# Side-chain preferences of an antibody Fv against a ribbon-helix-helix protein

The starting design was an antibody Fv modelled across strand, loop and helical surfaces of a ribbon-helix-helix domain-containing protein. All structures and outcomes were computational, decided by prediction rather than by assay.

Target: MPGLRKRSVNLAGHATSVALEPEFWVVLETMAKERRISLAALIAELDTKRGESLLASFCRLSALAFVQQKAGGSKKRKPEGV

Starting design: VH: QVQLQESGPGLVKPSETLSLTCTVSGFSVSDYEHHWVRQAPGKGLEWLGVIVMSGSTAYNTPFTSRLTISVDTSKNQFSLKLSSVTAADTAVYYCARADDDYLDHWGQGTLVTVSS VL: EIVLTQSPDFQSVTPKEKVTITCRASQSVLNLLHWYQQKPDQSPKLLIKHASTLASGIPSRFSGSGSGTDFTLTINSLEAEDAATYYCQQAHSLPTTFGQGTKLEIK

Computed backbone of the complex, before any changes:
Amino acid sequence: MPGLRKRSVNLAGHATSVALEPEFWVVLETMAKERRISLAALIAELDTKRGESLLASFCRLSALAFVQQKAGGSKKRKPEGV
Amino acid sequence: QVQLQESGPGLVKPSETLSLTCTVSGFSVSDYEHHWVRQAPGKGLEWLGVIVMSGSTAYNTPFTSRLTISVDTSKNQFSLKLSSVTAADTAVYYCARADDDYLDHWGQGTLVTVSS
Amino acid sequence: EIVLTQSPDFQSVTPKEKVTITCRASQSVLNLLHWYQQKPDQSPKLLIKHASTLASGIPSRFSGSGSGTDFTLTINSLEAEDAATYYCQQAHSLPTTFGQGTKLEIK
Repeated sequence: MPGLRKRSVNLAGHATSVALEPEFWVVLETMAKERRISLAALIAELDTKRGESLLASFCRLSALAFVQQKAGGSKKRKPEGV
Repeated sequence: QVQLQESGPGLVKPSETLSLTCTVSGFSVSDYEHHWVRQAPGKGLEWLGVIVMSGSTAYNTPFTSRLTISVDTSKNQFSLKLSSVTAADTAVYYCARADDDYLDHWGQGTLVTVSS
Repeated sequence: EIVLTQSPDFQSVTPKEKVTITCRASQSVLNLLHWYQQKPDQSPKLLIKHASTLASGIPSRFSGSGSGTDFTLTINSLEAEDAATYYCQQAHSLPTTFGQGTKLEIK
């Protein structure tokens, strides 16, 4: 199985590289398309939200969360308790 | 040496389908995002759509019902089909490669005229 | 859809002078704004990527600045070969859009 696919991105004026397995790139592309933004814009947003996480890890987890929500898993809105 | 070259008929009749092919060399078509952009005579640049590395597409709003972009990795090509053309579709059509989010290489362009 | 408005539409300029072209976006595009040069009867060519980074092989007399909504392309000492139409492009939102173009003529 091929390893990681690398993409150069510009983040806050700095060129950097993100390497992810192709399956994650497919999901991120889908996320960007659904929001009608470019993949570059999506990655810039994720970079601002990642806190102390590595960008690649945060991208993978965000892609996973997106797929889990689309599958309609066990997500259930809690009733307003207060 | 990175090159893109458009090919296809220069004359298309109204209501028919405009069909263009972009042949790329110096890189694999599957390694980049690919765009189609057109320019009506004497006018500015108009983005038509993109095909991304996964094969997913996005089209400019006026074209969503008429435009199909596809890729043929075995021939190192990507293509545009625009159905139900009118004189308003007369333009120079460019194929382009994106590195990241900018169009770093463009074809030479091909004029397509829609006329009876 | 993000509208890009360039200024001026047209300018006739003397060689060796400084030229400034602006591009204003209807909403923020971060730094995902690119500039292209199109000479008569040619395809567009990338000049500046991400607002301020020169593309490979582009002379240093070209520079770009700005972020968010307001962007500037500068040609520091104009050469006769710079006669062309210049377009900005935003690559933040789909559909990606181009400015209407700025035509420069050299006298």

Numbering is sequential along each chain. Binder residues carry a VH or VL prefix, and unprefixed residues belong to the target.

CDR-H2 lay against Arg5, Val26, Glu29 and Lys33, while VH Glu33 and VH Asp100 formed salt bridges with Arg7. CDR-L3 hydrogen-bonded through its backbone to the target loop from Arg36 to Ser38. CDR-L1 covered Ala40 and Ala41 on the adjoining helix and, with CDR-L2, met Asn10 on the strand.

## The Arg36–Ser38 loop and its surroundings

Round 1 combined VL His92→Val with VL Leu94→Asp. The histidine had hydrogen-bonded to Ser38 and touched Ala41, and the leucine had rested against Arg36. With both in place, the binder was predicted to underperform the starting design, which remained the working design. The aspartate paired with Lys33, but CDR-H2 lost its hydrogen bonds to that lysine, suggesting competition for it. The valine also gave up the Ala41 contact.

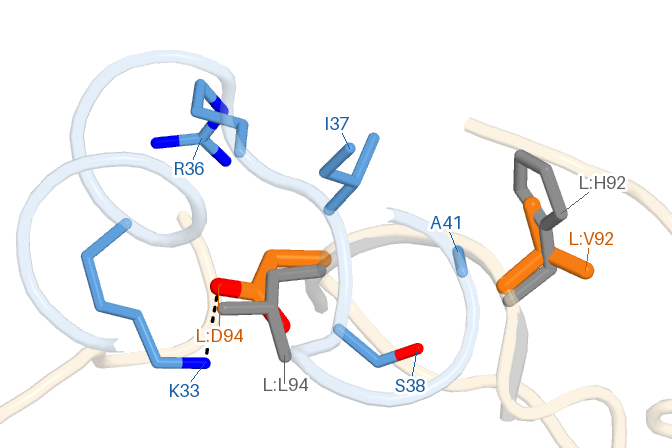
VL His92→Val and VL Leu94→Asp are shown near Lys33, Arg36 and Ser38, with old side chains gray, new ones orange and target residues blue. Only one of the repeated predictions is pictured each time, with dashes for its possible hydrogen bonds; the description keeps to bonds found in a majority of the models.

Round 2 tested VH Met53→Asp, at a contact with Arg5, and VL His92→Tyr, beside Ser38 and Ala41. Judged against the working design, the pair diminished predicted binding. The tyrosine reached Ile37 and Glu45, and the aspartate formed a salt bridge with Arg5. However, the new carboxylate lay close to Glu29, where repulsion may have outweighed these gains.

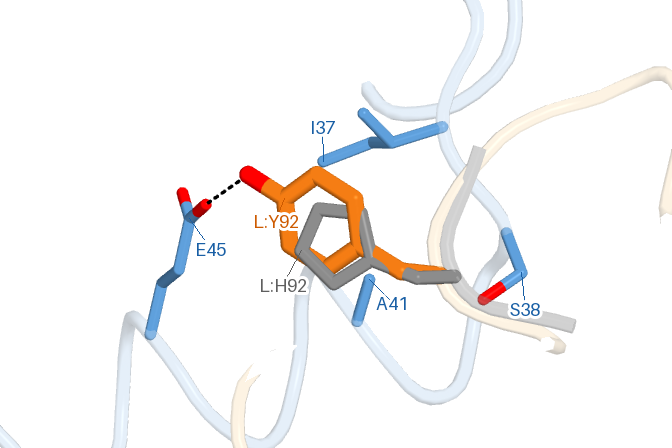
VL His92→Tyr is shown with Ile37, Ser38, Ala41 and Glu45.

Round 3 introduced VH Asp101→Trp and VL Leu32→Phe, replacing residues that both touched Ala40. Computationally, this binder compared unfavorably with the working design. The phenylalanine extended to Ala44, but the tryptophan found no stable contact and VH Asp100 lost its salt bridge to Arg7. Two large rings may have fitted poorly against the helix.

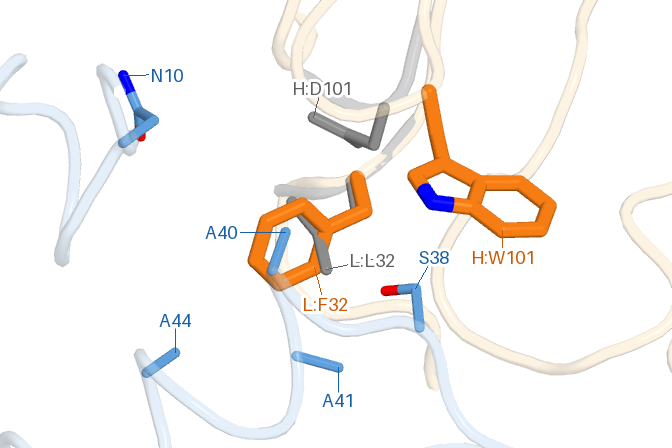
VL Leu32→Phe and VH Asp101→Trp are shown near Ala40, Ala41 and Ala44.

Round 4 paired VL Ala91→Leu with VL His92→Tyr, both at positions hydrogen-bonded to Ser38. In the model, the variant appeared to fall short of the working design. The leucine added packing against Ser38 and the tyrosine again bonded to Glu45, but VL Leu94 no longer packed against Arg36. Extra bulk may have disturbed the seating of CDR-L3.

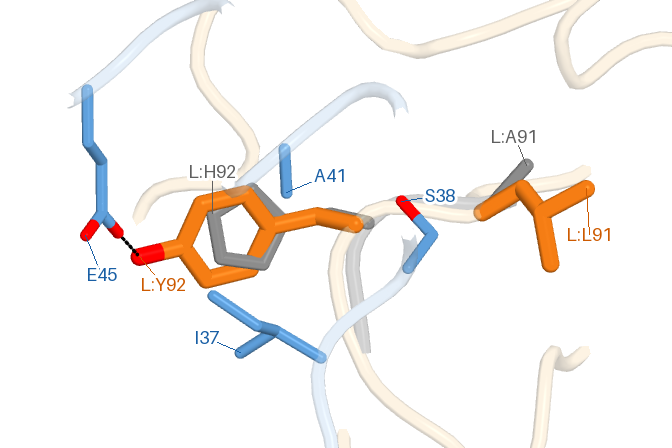
VL Ala91→Leu and VL His92→Tyr are shown near Ser38, Ala41 and Glu45.

Round 5 combined VL His92→Tyr with VH Ala98→Ser, whose alanine had no persistent target contact. Relative to the working design, these substitutions reduced predicted binding. The serine likewise stayed out of contact. All three tyrosine variants gained the Glu45 bond yet lost packing between VL Leu94 and Arg36, which implicated the tyrosine, although it was never tested alone.

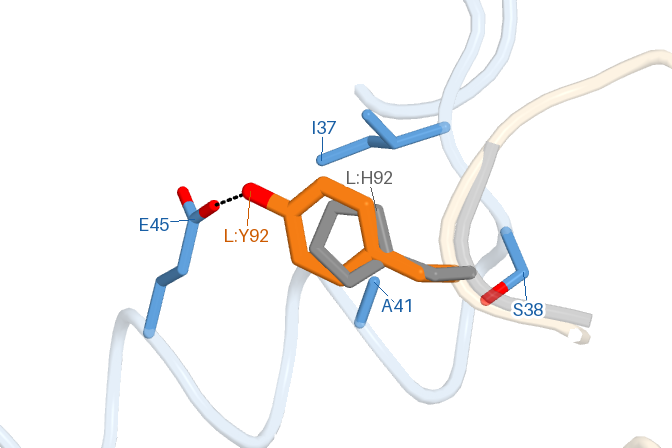
VL His92→Tyr is shown beside Ile37, Ser38, Ala41 and Glu45.

Round 6 made VL Leu32→Asp and VL His50→Ser. The leucine had covered Ala40 and Ala41, and the histidine had leaned on Asn10. Computed binding was far weaker than that of the working design. No reliable pose emerged, but placing a charge against two alanines and shrinking the partner of Asn10 were both plausible costs.

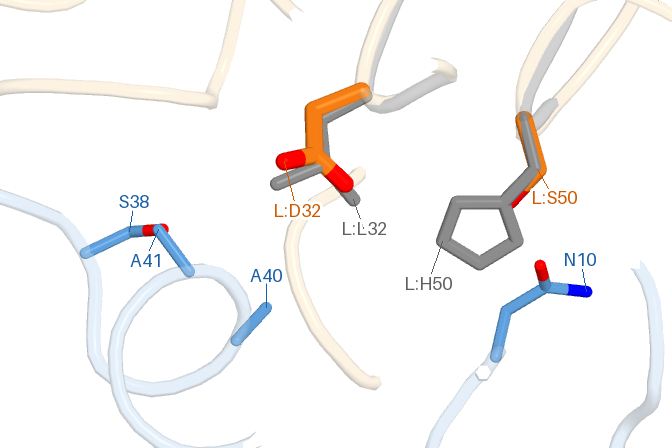
VL Leu32→Asp and VL His50→Ser are overlaid on the earlier pose near Asn10, Ala40 and Ala41.

Round 7 tested VH Ser54→Leu and VL His92→Asp, replacing hydrogen-bond partners of Glu29 and Ser38, respectively. With these in place, the binder was predicted to trail the working design by a wide margin. It could not be placed confidently on the target, so no contacts were available to explain the loss.

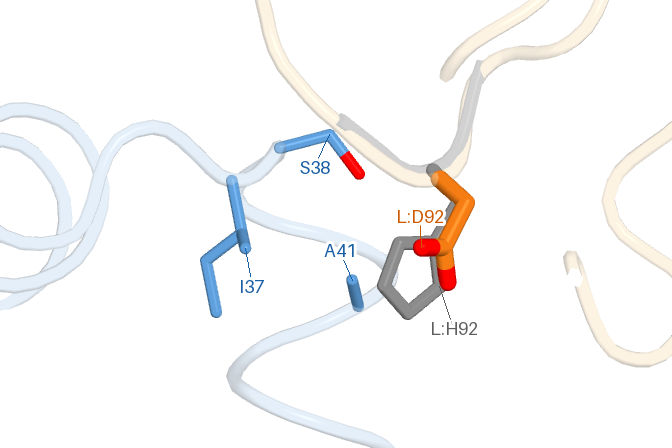
VL His92→Asp is overlaid on the earlier pose near Ile37, Ser38 and Ala41.

Round 8 introduced VL Ser93→Asp and VL Leu94→Tyr. The serine had only grazed Arg36 and Ile37, while the leucine had lain against Arg36. Judged against the working design, the pair improved predicted binding and was carried forward. The tyrosine kept the backbone bond to Arg36 and packed against Ile37 and Ser38, whereas the aspartate remained peripheral. Broader coverage of the loop was a likely reason, though negative charge near Arg36 may also have helped.

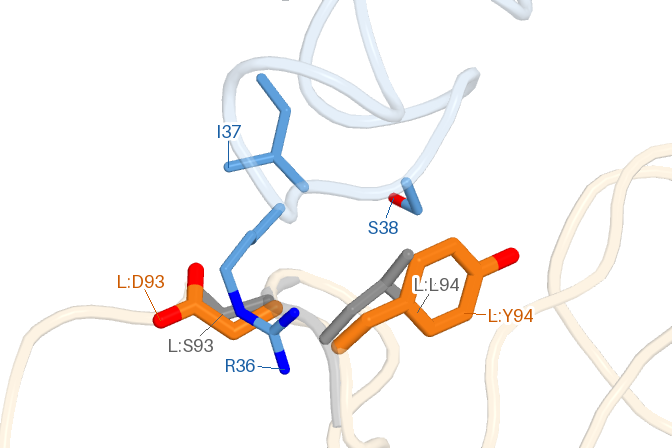
VL Ser93→Asp and VL Leu94→Tyr are shown with Arg36, Ile37 and Ser38.

Round 9 combined VH Met53→Gln, beside Arg5, with VL Tyr94→Glu, which removed the ring from Ile37 and Ser38. Computationally, the variant bound much less favorably than the working design. The glutamine preserved the Arg5 contact, but the glutamate retained only the backbone bond to Arg36, pointing to lost loop packing as the probable cost.

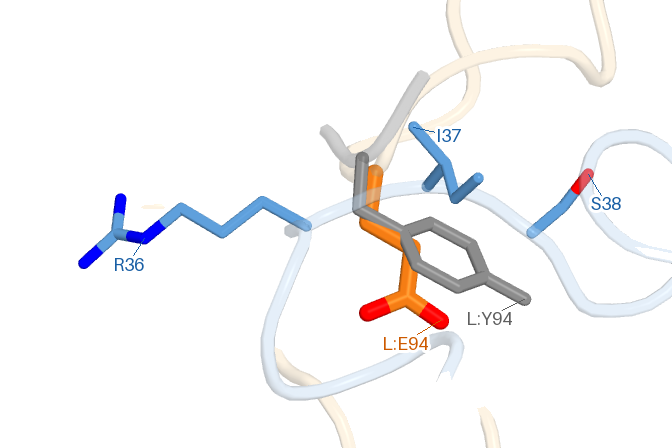
VL Tyr94→Glu is shown with Arg36, Ile37 and Ser38.

## The VH contacts around Lys33 and Arg7

Round 10 made VH Ser54→Asp and VH Ser56→Trp. The first serine had touched Val26 and hydrogen-bonded to Glu29, and the second had bonded to Lys33. The resulting binder was predicted to outbind the working design and replaced it. The aspartate formed a salt bridge with Lys33 while the tryptophan lay against the same lysine, probably complementing both its charged tip and its hydrocarbon stem. Elsewhere, VL Leu30 gained contact with Ala44 and Glu45, and VL Tyr94 with the Arg36 residue it already hydrogen-bonded, although VH Glu33 lost its salt bridge to Arg7.

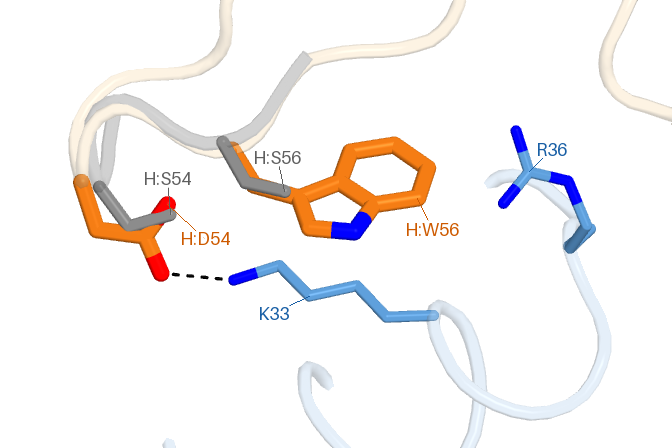
VH Ser54→Asp and VH Ser56→Trp are shown near Lys33 and Arg36, with the old binder overlaid on the new pose.

Round 11 paired VH Met53→Tyr, at a position now lacking stable contact, with VH Trp56→Ser, at the Lys33 contact. Against the working design, they sharply diminished predicted binding. The tyrosine engaged Arg7 and Glu29, and the serine regained its hydrogen bond to Lys33. That bond apparently could not replace the packing of a large side chain, though the tyrosine may have shared the blame.

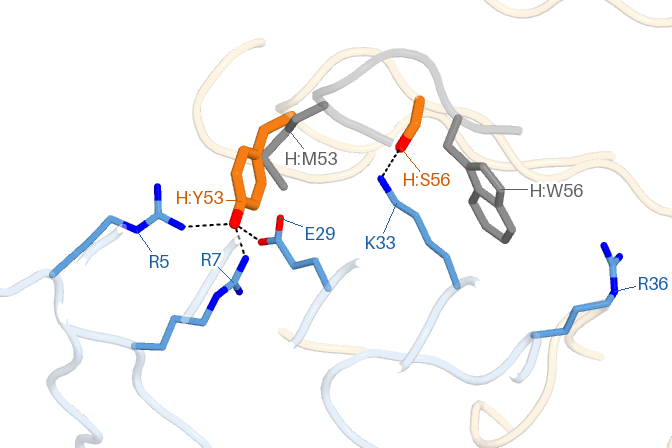
VH Met53→Tyr and VH Trp56→Ser are shown near Arg7, Glu29 and Lys33.

Round 12 tested VH Trp56→Leu, again at Lys33, with VH Asp100→Leu, whose aspartate now only brushed Ser8 and Ala40. Computationally, the variant bound comparably to the working design and was not retained. The pose shifted, with VH Leu56 against Glu29 and Lys33, and VH Leu100 against Arg7, Val9 and Leu39. This packing may have offset the loss of the VH Asp54 salt bridge and the VL Leu30 contacts.

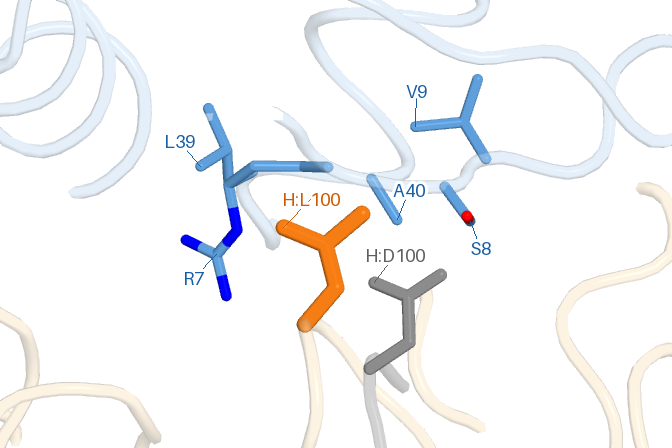
VH Asp100→Leu is shown near Arg7, Val9 and Leu39.

## The Asn10 strand and the wider VL surface

Round 13 introduced VH Ala58→Val and VL Ser52→Phe, where the old residues had skimmed Arg36 and Gly13, respectively. With both in place, the binder was predicted to match the working design, which stayed unchanged. The valine remained marginal, and the phenylalanine settled against Ala12 and Gly13, which perhaps offered too little surface to bury a ring.

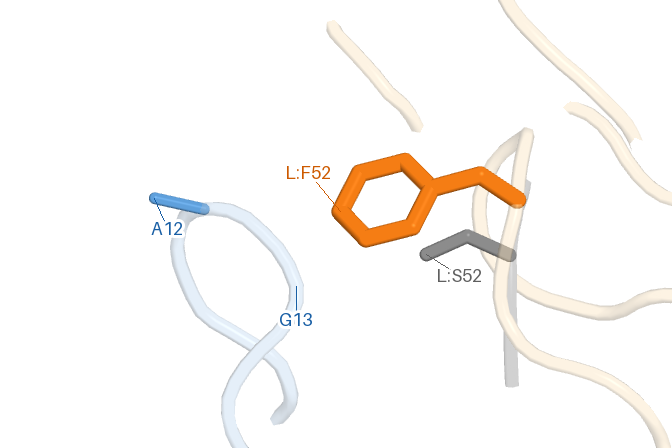
VL Ser52→Phe is shown with Ala12 and Gly13.

Round 14 made VH Trp56→Ala and VL Tyr94→Leu, replacing the rings on Lys33 and the Arg36–Ser38 loop. Judged against the working design, the pair greatly weakened predicted binding. No dependable pose was obtained. The result was consistent with both rings serving as anchors but did not separate their roles.

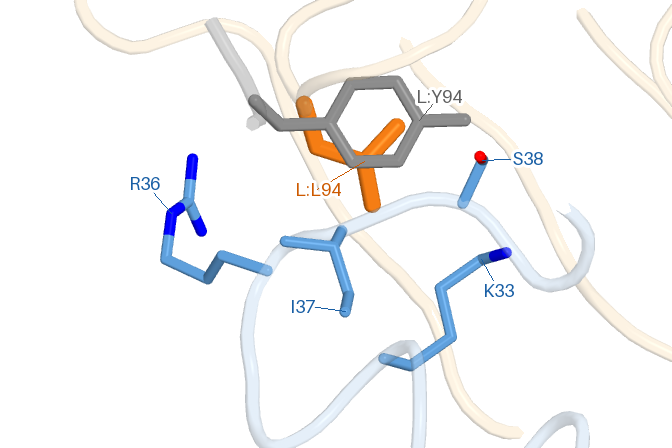
VL Tyr94→Leu is shown with Lys33, Arg36, Ile37 and Ser38.

Round 15 combined VL Leu30→Asp, at the contact with Ala44 and Glu45, and VL Tyr94→Phe, on the target loop. In computed binding, this variant compared very unfavorably with the working design. The pose moved, leaving the aspartate without a stable partner and the phenylalanine just grazing Ser38. Repulsion from Glu45, loss of the tyrosine hydroxyl, or both could have been responsible.

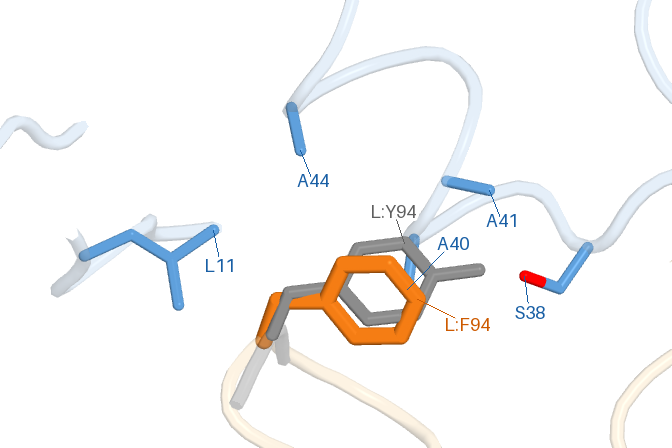
VL Tyr94→Phe is shown with Ser38, Ala40 and Ala41, with the old binder overlaid on the new pose.

Round 16 tested VH Val52→Leu and VL Thr53→Leu. The valine no longer made steady contact, and the threonine had hydrogen-bonded to Asn10. With both leucines in place, the binder was predicted to outbind the working design, and both were kept. VL Leu53 packed against Asn10 and Ala15, while VH Leu52 lightly touched Lys33. Added nonpolar coverage of the strand was a plausible reason, although neither substitution was isolated.

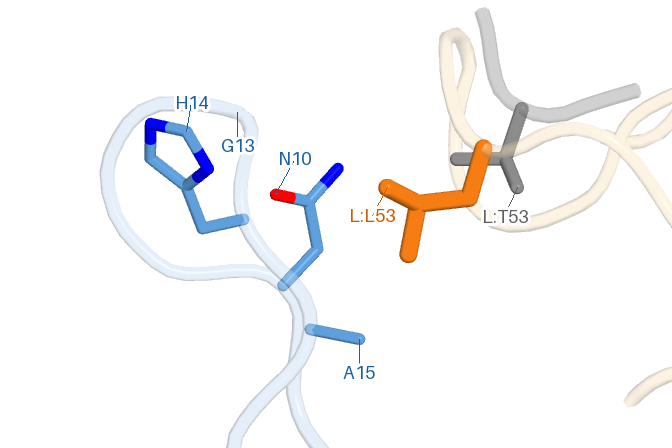
VL Thr53→Leu is shown with Asn10, Gly13, His14 and Ala15.

## The whole interface

The best design carried the substitutions from rounds 8, 10 and 16. It had a confidently modelled interface and was predicted to bind far better than the starting design.

Final design: VH: QVQLQESGPGLVKPSETLSLTCTVSGFSVSDYEHHWVRQAPGKGLEWLGVILMDGWTAYNTPFTSRLTISVDTSKNQFSLKLSSVTAADTAVYYCARADDDYLDHWGQGTLVTVSS VL: EIVLTQSPDFQSVTPKEKVTITCRASQSVLNLLHWYQQKPDQSPKLLIKHASLLASGIPSRFSGSGSGTDFTLTINSLEAEDAATYYCQQAHDYPTTFGQGTKLEIK

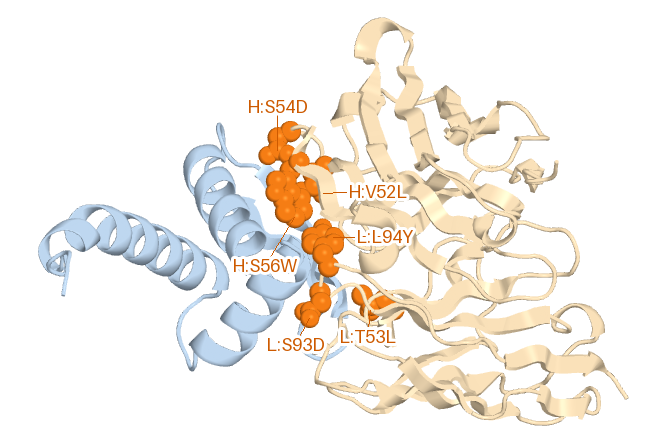
The final complex is shown with the target pale blue, the binder pale orange and side chains that differ from the start as orange spheres.

The predictions favored a binder that held the Arg36–Ser38 loop through CDR-L3 backbone bonds, keeping VL Ala91 and VL His92 and laying VL Tyr94 across it. At Lys33, they favored an acid at VH 54 beside a large hydrophobic side chain at VH 56. Leucines suited the helix at VL 30 and VL 32 and the strand at VL 53, while VL His50 met Asn10 and VH Asp100 paired with Arg7.

The predictions disfavored variants with acids at VL 30, 32, 92 or 94, tyrosine at VL 92, or a small residue in place of VH Trp56. Because substitutions came in pairs, these preferences remained inferences, but new hydrogen bonds and salt bridges often failed to compensate when existing packing was lost.